The surface that this binder covered on the flagellar protein FliL, from Paracoccaceae, consisted of valine-rich strands and a neighbouring helix. It offered hydrophobic side chains to pack against and exposed backbone groups for hydrogen bonding. All structures here were computed, and every outcome came from comparing predicted interfaces, not from measurement.

Target sequence: MKWLFPILMILVSASGGAAAGWWLRPAPDVAAADPELAALPEPAAEVSYYKLPNQFVVPVVENGRVAAVVLMSLTLQLRGEMAEQVAFQEPKLRDEFLKVLFERANVGGFRGNFTGESQVAQLRHSLVEAARLVLPGVVDDILITDLLRQDQ

Starting minibinder, 72 residues long: SHYLINIIRYMQEAGASPAEVRRFIVLVSDALGKNDPDDRARARRRIERHLRGIPGIDPRAFDDLHAFFAQN

Computed backbone of the complex, before any changes:
């Protein structure tokens, strides 16, 4: 009992890595020659979040008319403290994001149940690619927050 | 509570083109992101000018626009 808690905490915190280490053990001569495997500190992955102050409004077009609008907020997940770089490029980011959103709206991407896991994943991927055009290596992911639909 | 879609309905009933509706949506999106009160007031005036440019638009569109920005 007196030392079981430290062992259990280690096992829980290293749940995949420790197990993989003992059965992926390479031949002894190869392991000794791979300092990168033994000495890789995880890069200081400082994650920060930047909520774009601008909500996005996109149309849902049905039969040549706007039948609904979708309002959404975007939050950028940044690699490191890059808020100043994002703020400087915010107008360009917004322009690229609007292009993605309107192109998706034009092909019916917001009709029906567009909140399915696959559709949200496709949208997030397109937005991340648009962000990479403006700020390479800065935006790791984009979170879609405050999603609201208004129907006529 | 459905202020934006109501304004769009008034625009379409007045014969606004799809391009005019799209422009309205772009202008609203721009205004929503303005934090500075003077910038926000200017952005809202662009929306009002755009709506006034649509012949025959229902004046309730302007009441709904003011109500929308009062909540947002």
């Amino acid at each position: 009992m007196k030392w079981l808690f430290p062992i259990l905490m280690i096992l829980v915190s290293a749940s995949g890595g420790a197990a993989a280490g003992w059965w992926l053990r390479p031949a002894p001569d190869v392991a000794a020659a791979d300092p990168e495997l033994a000495a890789l500190p995880e890069p200081a992955a400082e994650v920060s979040y930047y909520k774009l102050p601008n909500q996005f409004v996109v149309p849902v077009v049905e039969n040549g008319r706007v039948a609904a609008v979708v309002l959404m907020s975007l939050t950028l997940q940044l690699r490191g403290e890059m808020a100043e770089q994002v703020a400087f490029q915010e107008p360009k980011l917004r322009d690229e994001f609007l292009k993605v959103l309107f192109e998706r709206a034009n092909v019916g991407g917001f009709r029906g149940n567009f909140t399915g896991e696959s559709q949200v994943a496709q949208l997030r991927h397109s937005l991340v690619e648009a962000a990479r055009l403006v700020l390479p290596g800065v935006v790791d992911d984009i979170l879609i927050t405050d999603l609201l639909r208004q129907d006529q | 509570s459905h202020y934006l879609i109501n304004i769009i309905r008034y625009m379409q009933e007045a014969g606004a083109s799809p391009a005019e509706v799209r422009r309205f949506i772009v202008l609203v999106s721009d205004a929503l992101g303005k934090n500075d009160p003077d910038d926000r007031a200017r952005a809202r005036r662009r929306i009002e000018r755009h709506l006034r440019g649509i012949p025959g638009i229902d004046p309730r569109a302007f009441d709904d626009l003011h109500a929308f920005f009062a909540q947002n």

At the outset, the binder's first helix laid L4, I5, I8 and Q12 against the strands. From its second helix, I25 touched target V57, P59 and F102, while R22 and V26 also met F102.

The first variant combined R22D and S29Y in the second helix and scored far below the starting design. Binder R22 had rested against target F102, and S29 had hydrogen-bonded to the backbone of target V57 and, through its own backbone, to R94. The variant could not be placed reliably on the target. A tyrosine may have been too bulky for the serine's site, but the two effects were not separated.

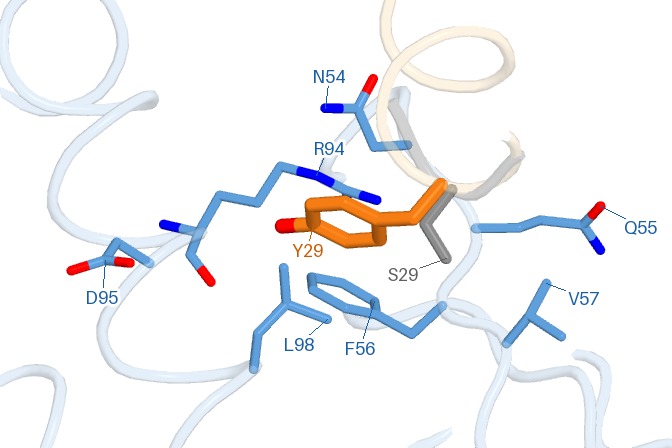
S29Y is laid onto the earlier pose near target V57, R94 and L98, with the old side chain gray, the new one orange and target residues blue. Dashes in these pictures mark polar contacts in a single prediction; a bond that most other predictions lack is treated as absent in the text.

With P18V, also in the second helix, predicted affinity rose sharply. The proline had made no lasting contact, whereas valine packed against target V61, G64 and R65, probably extending the hydrophobic interface. Elsewhere, the backbone of binder S1 gained a hydrogen bond to target Q150, and S29 lost its bond to target V57. This variant became the parent sequence, the one on which further substitutions were made.

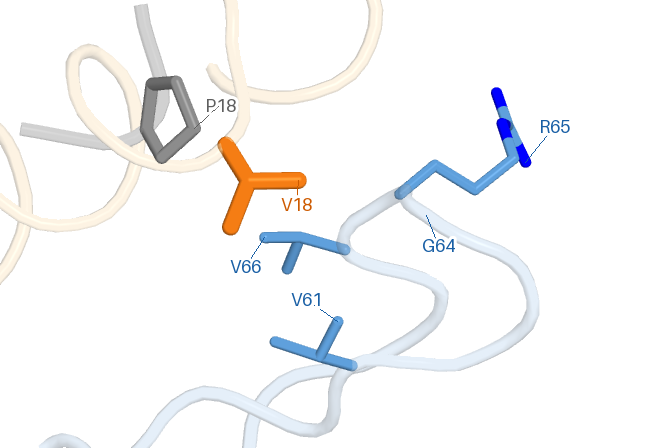
P18V is shown with target V61, G64, R65 and V66.

R40V, in the third helix, scored level with the parent sequence. Arginine had only grazed target N54 and valine found no regular partner, so there was apparently little to lose.

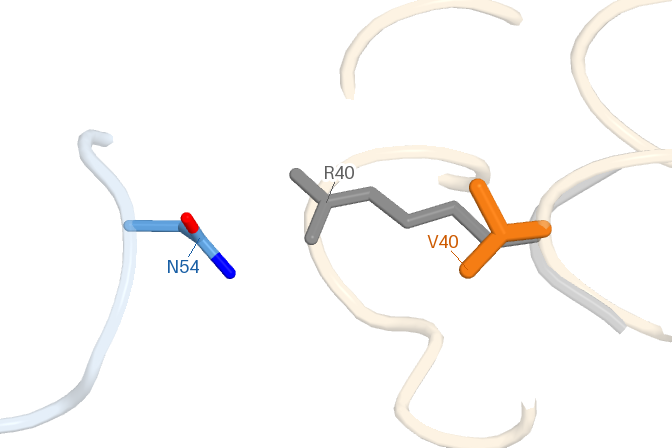
R40V is shown beside target N54.

Predicted affinity fell with G33Q in the second helix. Glycine had scarcely reached target R94. Glutamine packed against it, but binder V18 lost contact with target G64, and binder S29 with target L98. Making room for a side chain may have displaced the helix.

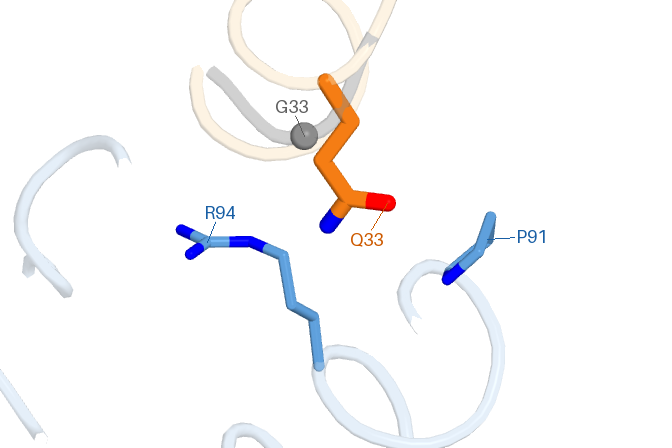
G33Q appears with target P91 and R94.

G33E, at the same position, scored far below the parent sequence. Glutamate packed against target R94 and formed a salt bridge with it, yet binder S29 again lost target L98. Both results suggested that this site suited a very small residue, although the contacts did not explain why glutamate cost more.

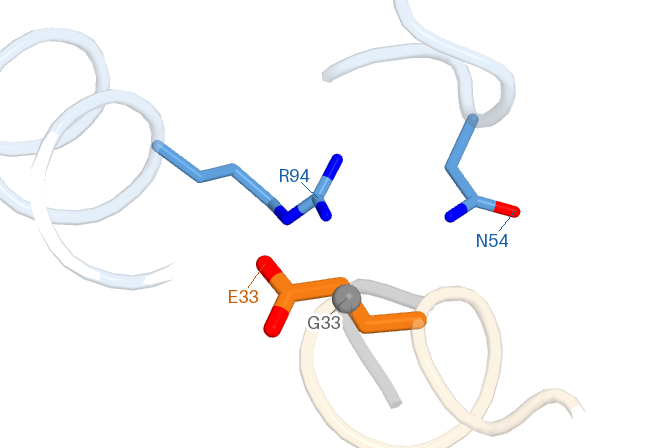
G33E appears with target N54 and R94.

Pairing R22I with S29N lowered predicted affinity. In the parent sequence, R22 hydrogen-bonded to target N106 and S29 touched target L98. The variant sat differently, with I22 against target V69 and N29 just brushing target R65, V66 and Q152. Neither substitution could be blamed individually for the move.

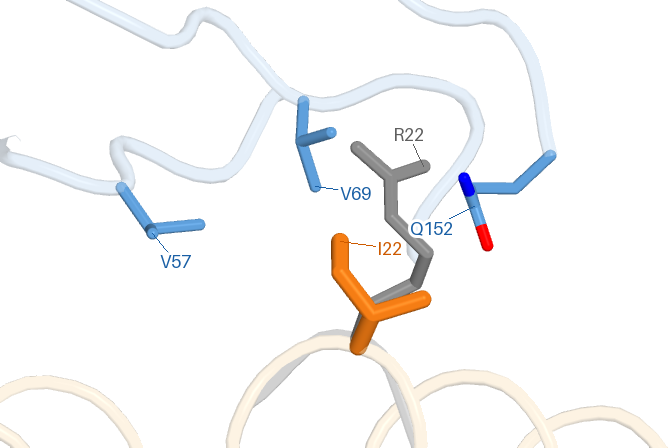
R22I is shown near target V57, V69 and Q152, with the old binder laid onto the new pose.

V28I, in the second helix, left predicted affinity essentially unchanged. Valine had no stable contact, and the slightly longer isoleucine only skimmed target V57, presumably burying little extra surface.

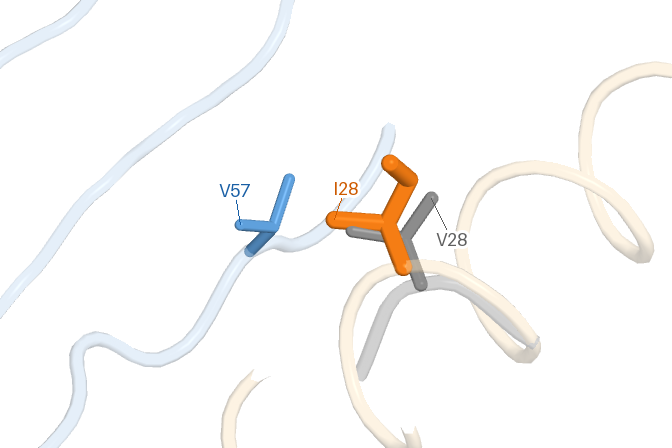
V28I is drawn next to target V57.

N72S, at the binder's C-terminus, scored about the same as the parent sequence. Asparagine's faint contacts with target N54 and Q55 disappeared with serine and seemed dispensable.

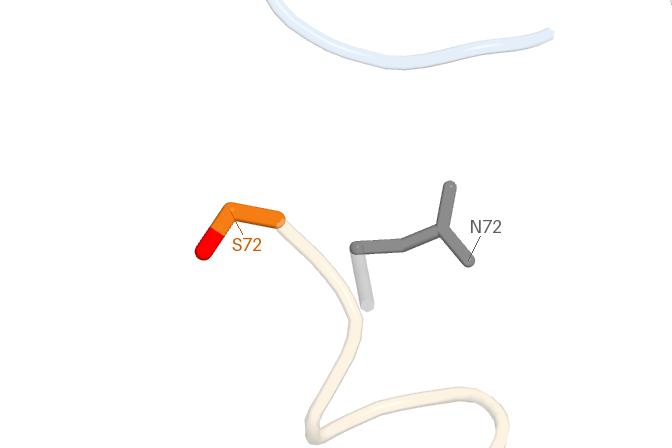
N72S is shown with the old binder laid onto the new pose and no target residue near enough to draw.

The variant carrying V26Y in the second helix and R44I in the third scored above the parent sequence. V26 had touched target F102, while the larger aromatic ring reached both L98 and F102. Binder I25 gained target V58 and V69, and S29 recovered its bond to the target V57 backbone, though I5 lost target V69 and Q150. Position 44 had no consistent contact before or after, which made tyrosine the likelier cause, but it was not tested alone. Both substitutions were carried forward.

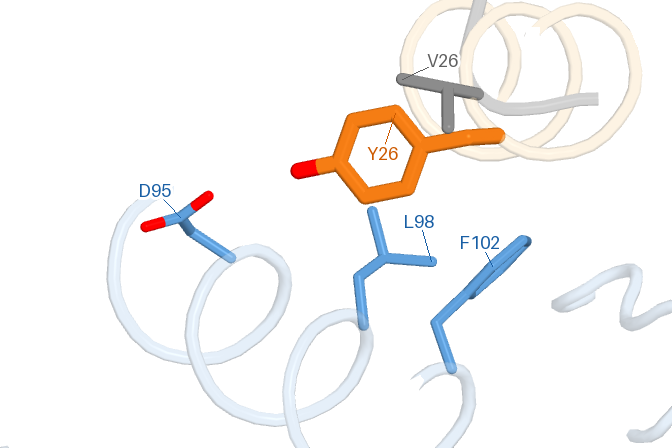
V26Y is shown with target D95, L98 and F102.

Q12D, in the first helix, made no appreciable difference to predicted affinity. Glutamine had packed against target R65 and hydrogen-bonded to the V66 backbone. Aspartate instead formed a salt bridge with R65 and a hydrogen bond to target Q152. Packing elsewhere was both gained and lost, and one set of polar contacts appeared to compensate for the other. The parent sequence kept Q12.

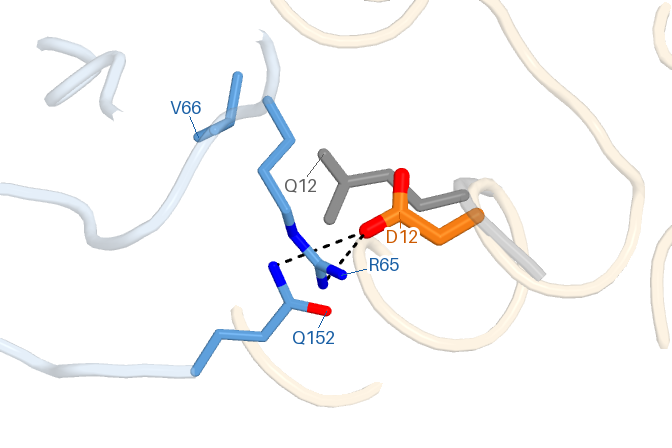
Q12D appears among target R65, V66 and Q152.

V28Y scored below the parent sequence. Like valine in this background, tyrosine made only glancing contact with target V57. Despite some new contacts elsewhere, binder H2, I5 and I25 lost target Q150, A68 and V69, respectively. The ring may have disturbed the fit without adding useful packing of its own.

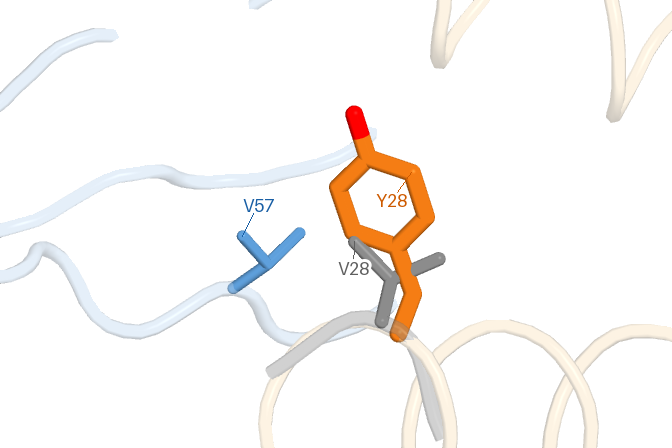
V28Y is drawn beside target V57.

Predicted affinity rose when S29N was made alone. Asparagine kept serine's hydrogen bonds to target V57 and R94 and its contact with L98, and added packing against V57. Binder I5 regained target V69, while R22 lost target P59 and I25 lost target V58 and V69. A modestly larger polar residue probably filled the site better, and N29 entered the parent sequence. Its earlier pairing with R22I, on a different parent, had thus been a poor guide to its effect here.

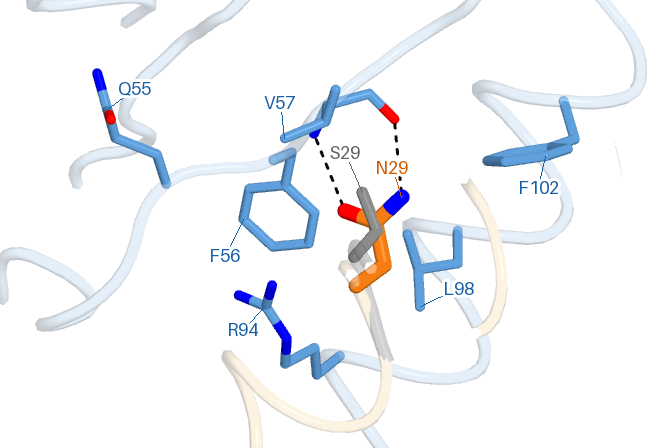
S29N is shown with target Q55, F56, V57, R94, L98 and F102.

Q12I brought a steep fall in predicted affinity. Isoleucine's side chain could not replace glutamine's hydrogen bond to the target V66 backbone, and it hardly met R65, V66 or Q152. Binder I5 also lost target V69, and V18 lost target V61 and G64. Set beside the tolerated aspartate, this pointed to a need for hydrogen bonding at position 12.

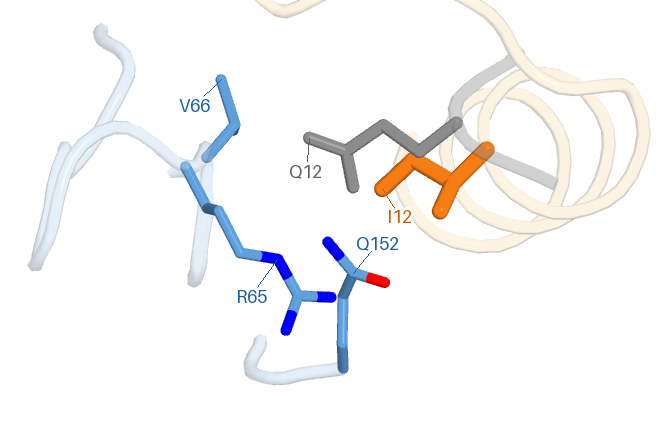
Q12I appears with target R65, V66 and Q152.

R22V scored on a par with the parent sequence. It gave up the hydrogen bond to target N106 for marginal contacts with P59, V66 and F102, suggesting that the bond contributed little.

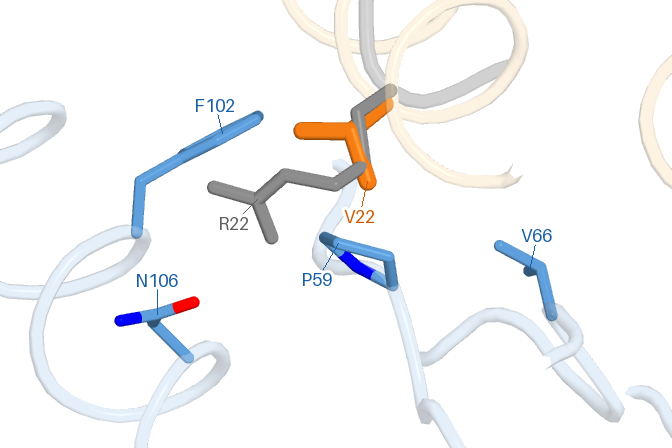
R22V is shown near target P59, V66, F102 and N106.

With N35Q, in the loop after the second helix, predicted affinity held steady. Asparagine had lightly touched target P53, N54 and E90, and the longer glutamine hydrogen-bonded to E90. Such a bond may merely have replaced bonds to water.

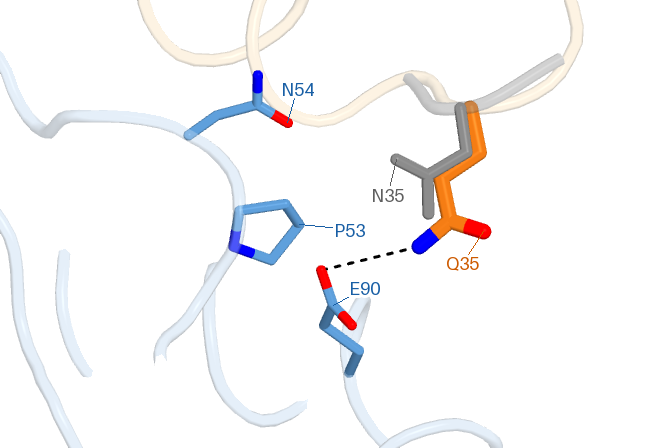
N35Q is drawn with target P53, N54 and E90.

R22N roughly matched the parent sequence. Like valine, asparagine lost the bond to target N106 and only brushed P59, V66 and F102, again implying that arginine was not essential.

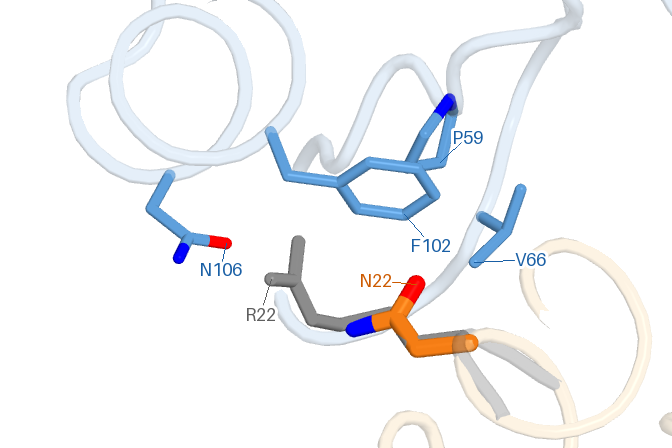
R22N appears near target P59, V66, F102 and N106.

The best design overall carried P18V, V26Y, S29N and R44I. It scored far above the start, and its interface was predicted with confidence.

Final sequence: SHYLINIIRYMQEAGASVAEVRRFIYLVNDALGKNDPDDRARAIRRIERHLRGIPGIDPRAFDDLHAFFAQN

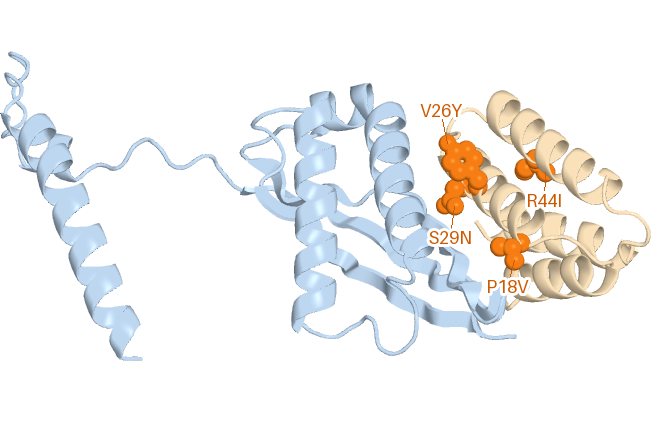
The whole final complex is shown with the target pale blue, the binder pale orange and the side chains that differ from the start as orange spheres.

Taken together, the predictions favored hydrophobic coverage of the target's strands. Valine at binder position 18, against target V61, G64 and R65, gave the largest gain. Binder L4, I5, I8, V21 and I25 supplied further packing around target V57, P59, V66 and V69, although they were never varied. An aromatic residue at position 26, facing target F102, probably helped as well.

Where the target exposed its backbone, the predictions favored polar side chains on the binder: asparagine at 29 for target V57, and glutamine at 12 for target V66, with aspartate doing about as well through neighbouring partners. Binder positions 22, 35, 40 and 72 tolerated the single substitutions tried. The choices to avoid were a hydrophobic residue such as isoleucine at 12, a bulky ring at 28 and possibly at 29, and a long side chain in place of G33, even one that offered a salt bridge.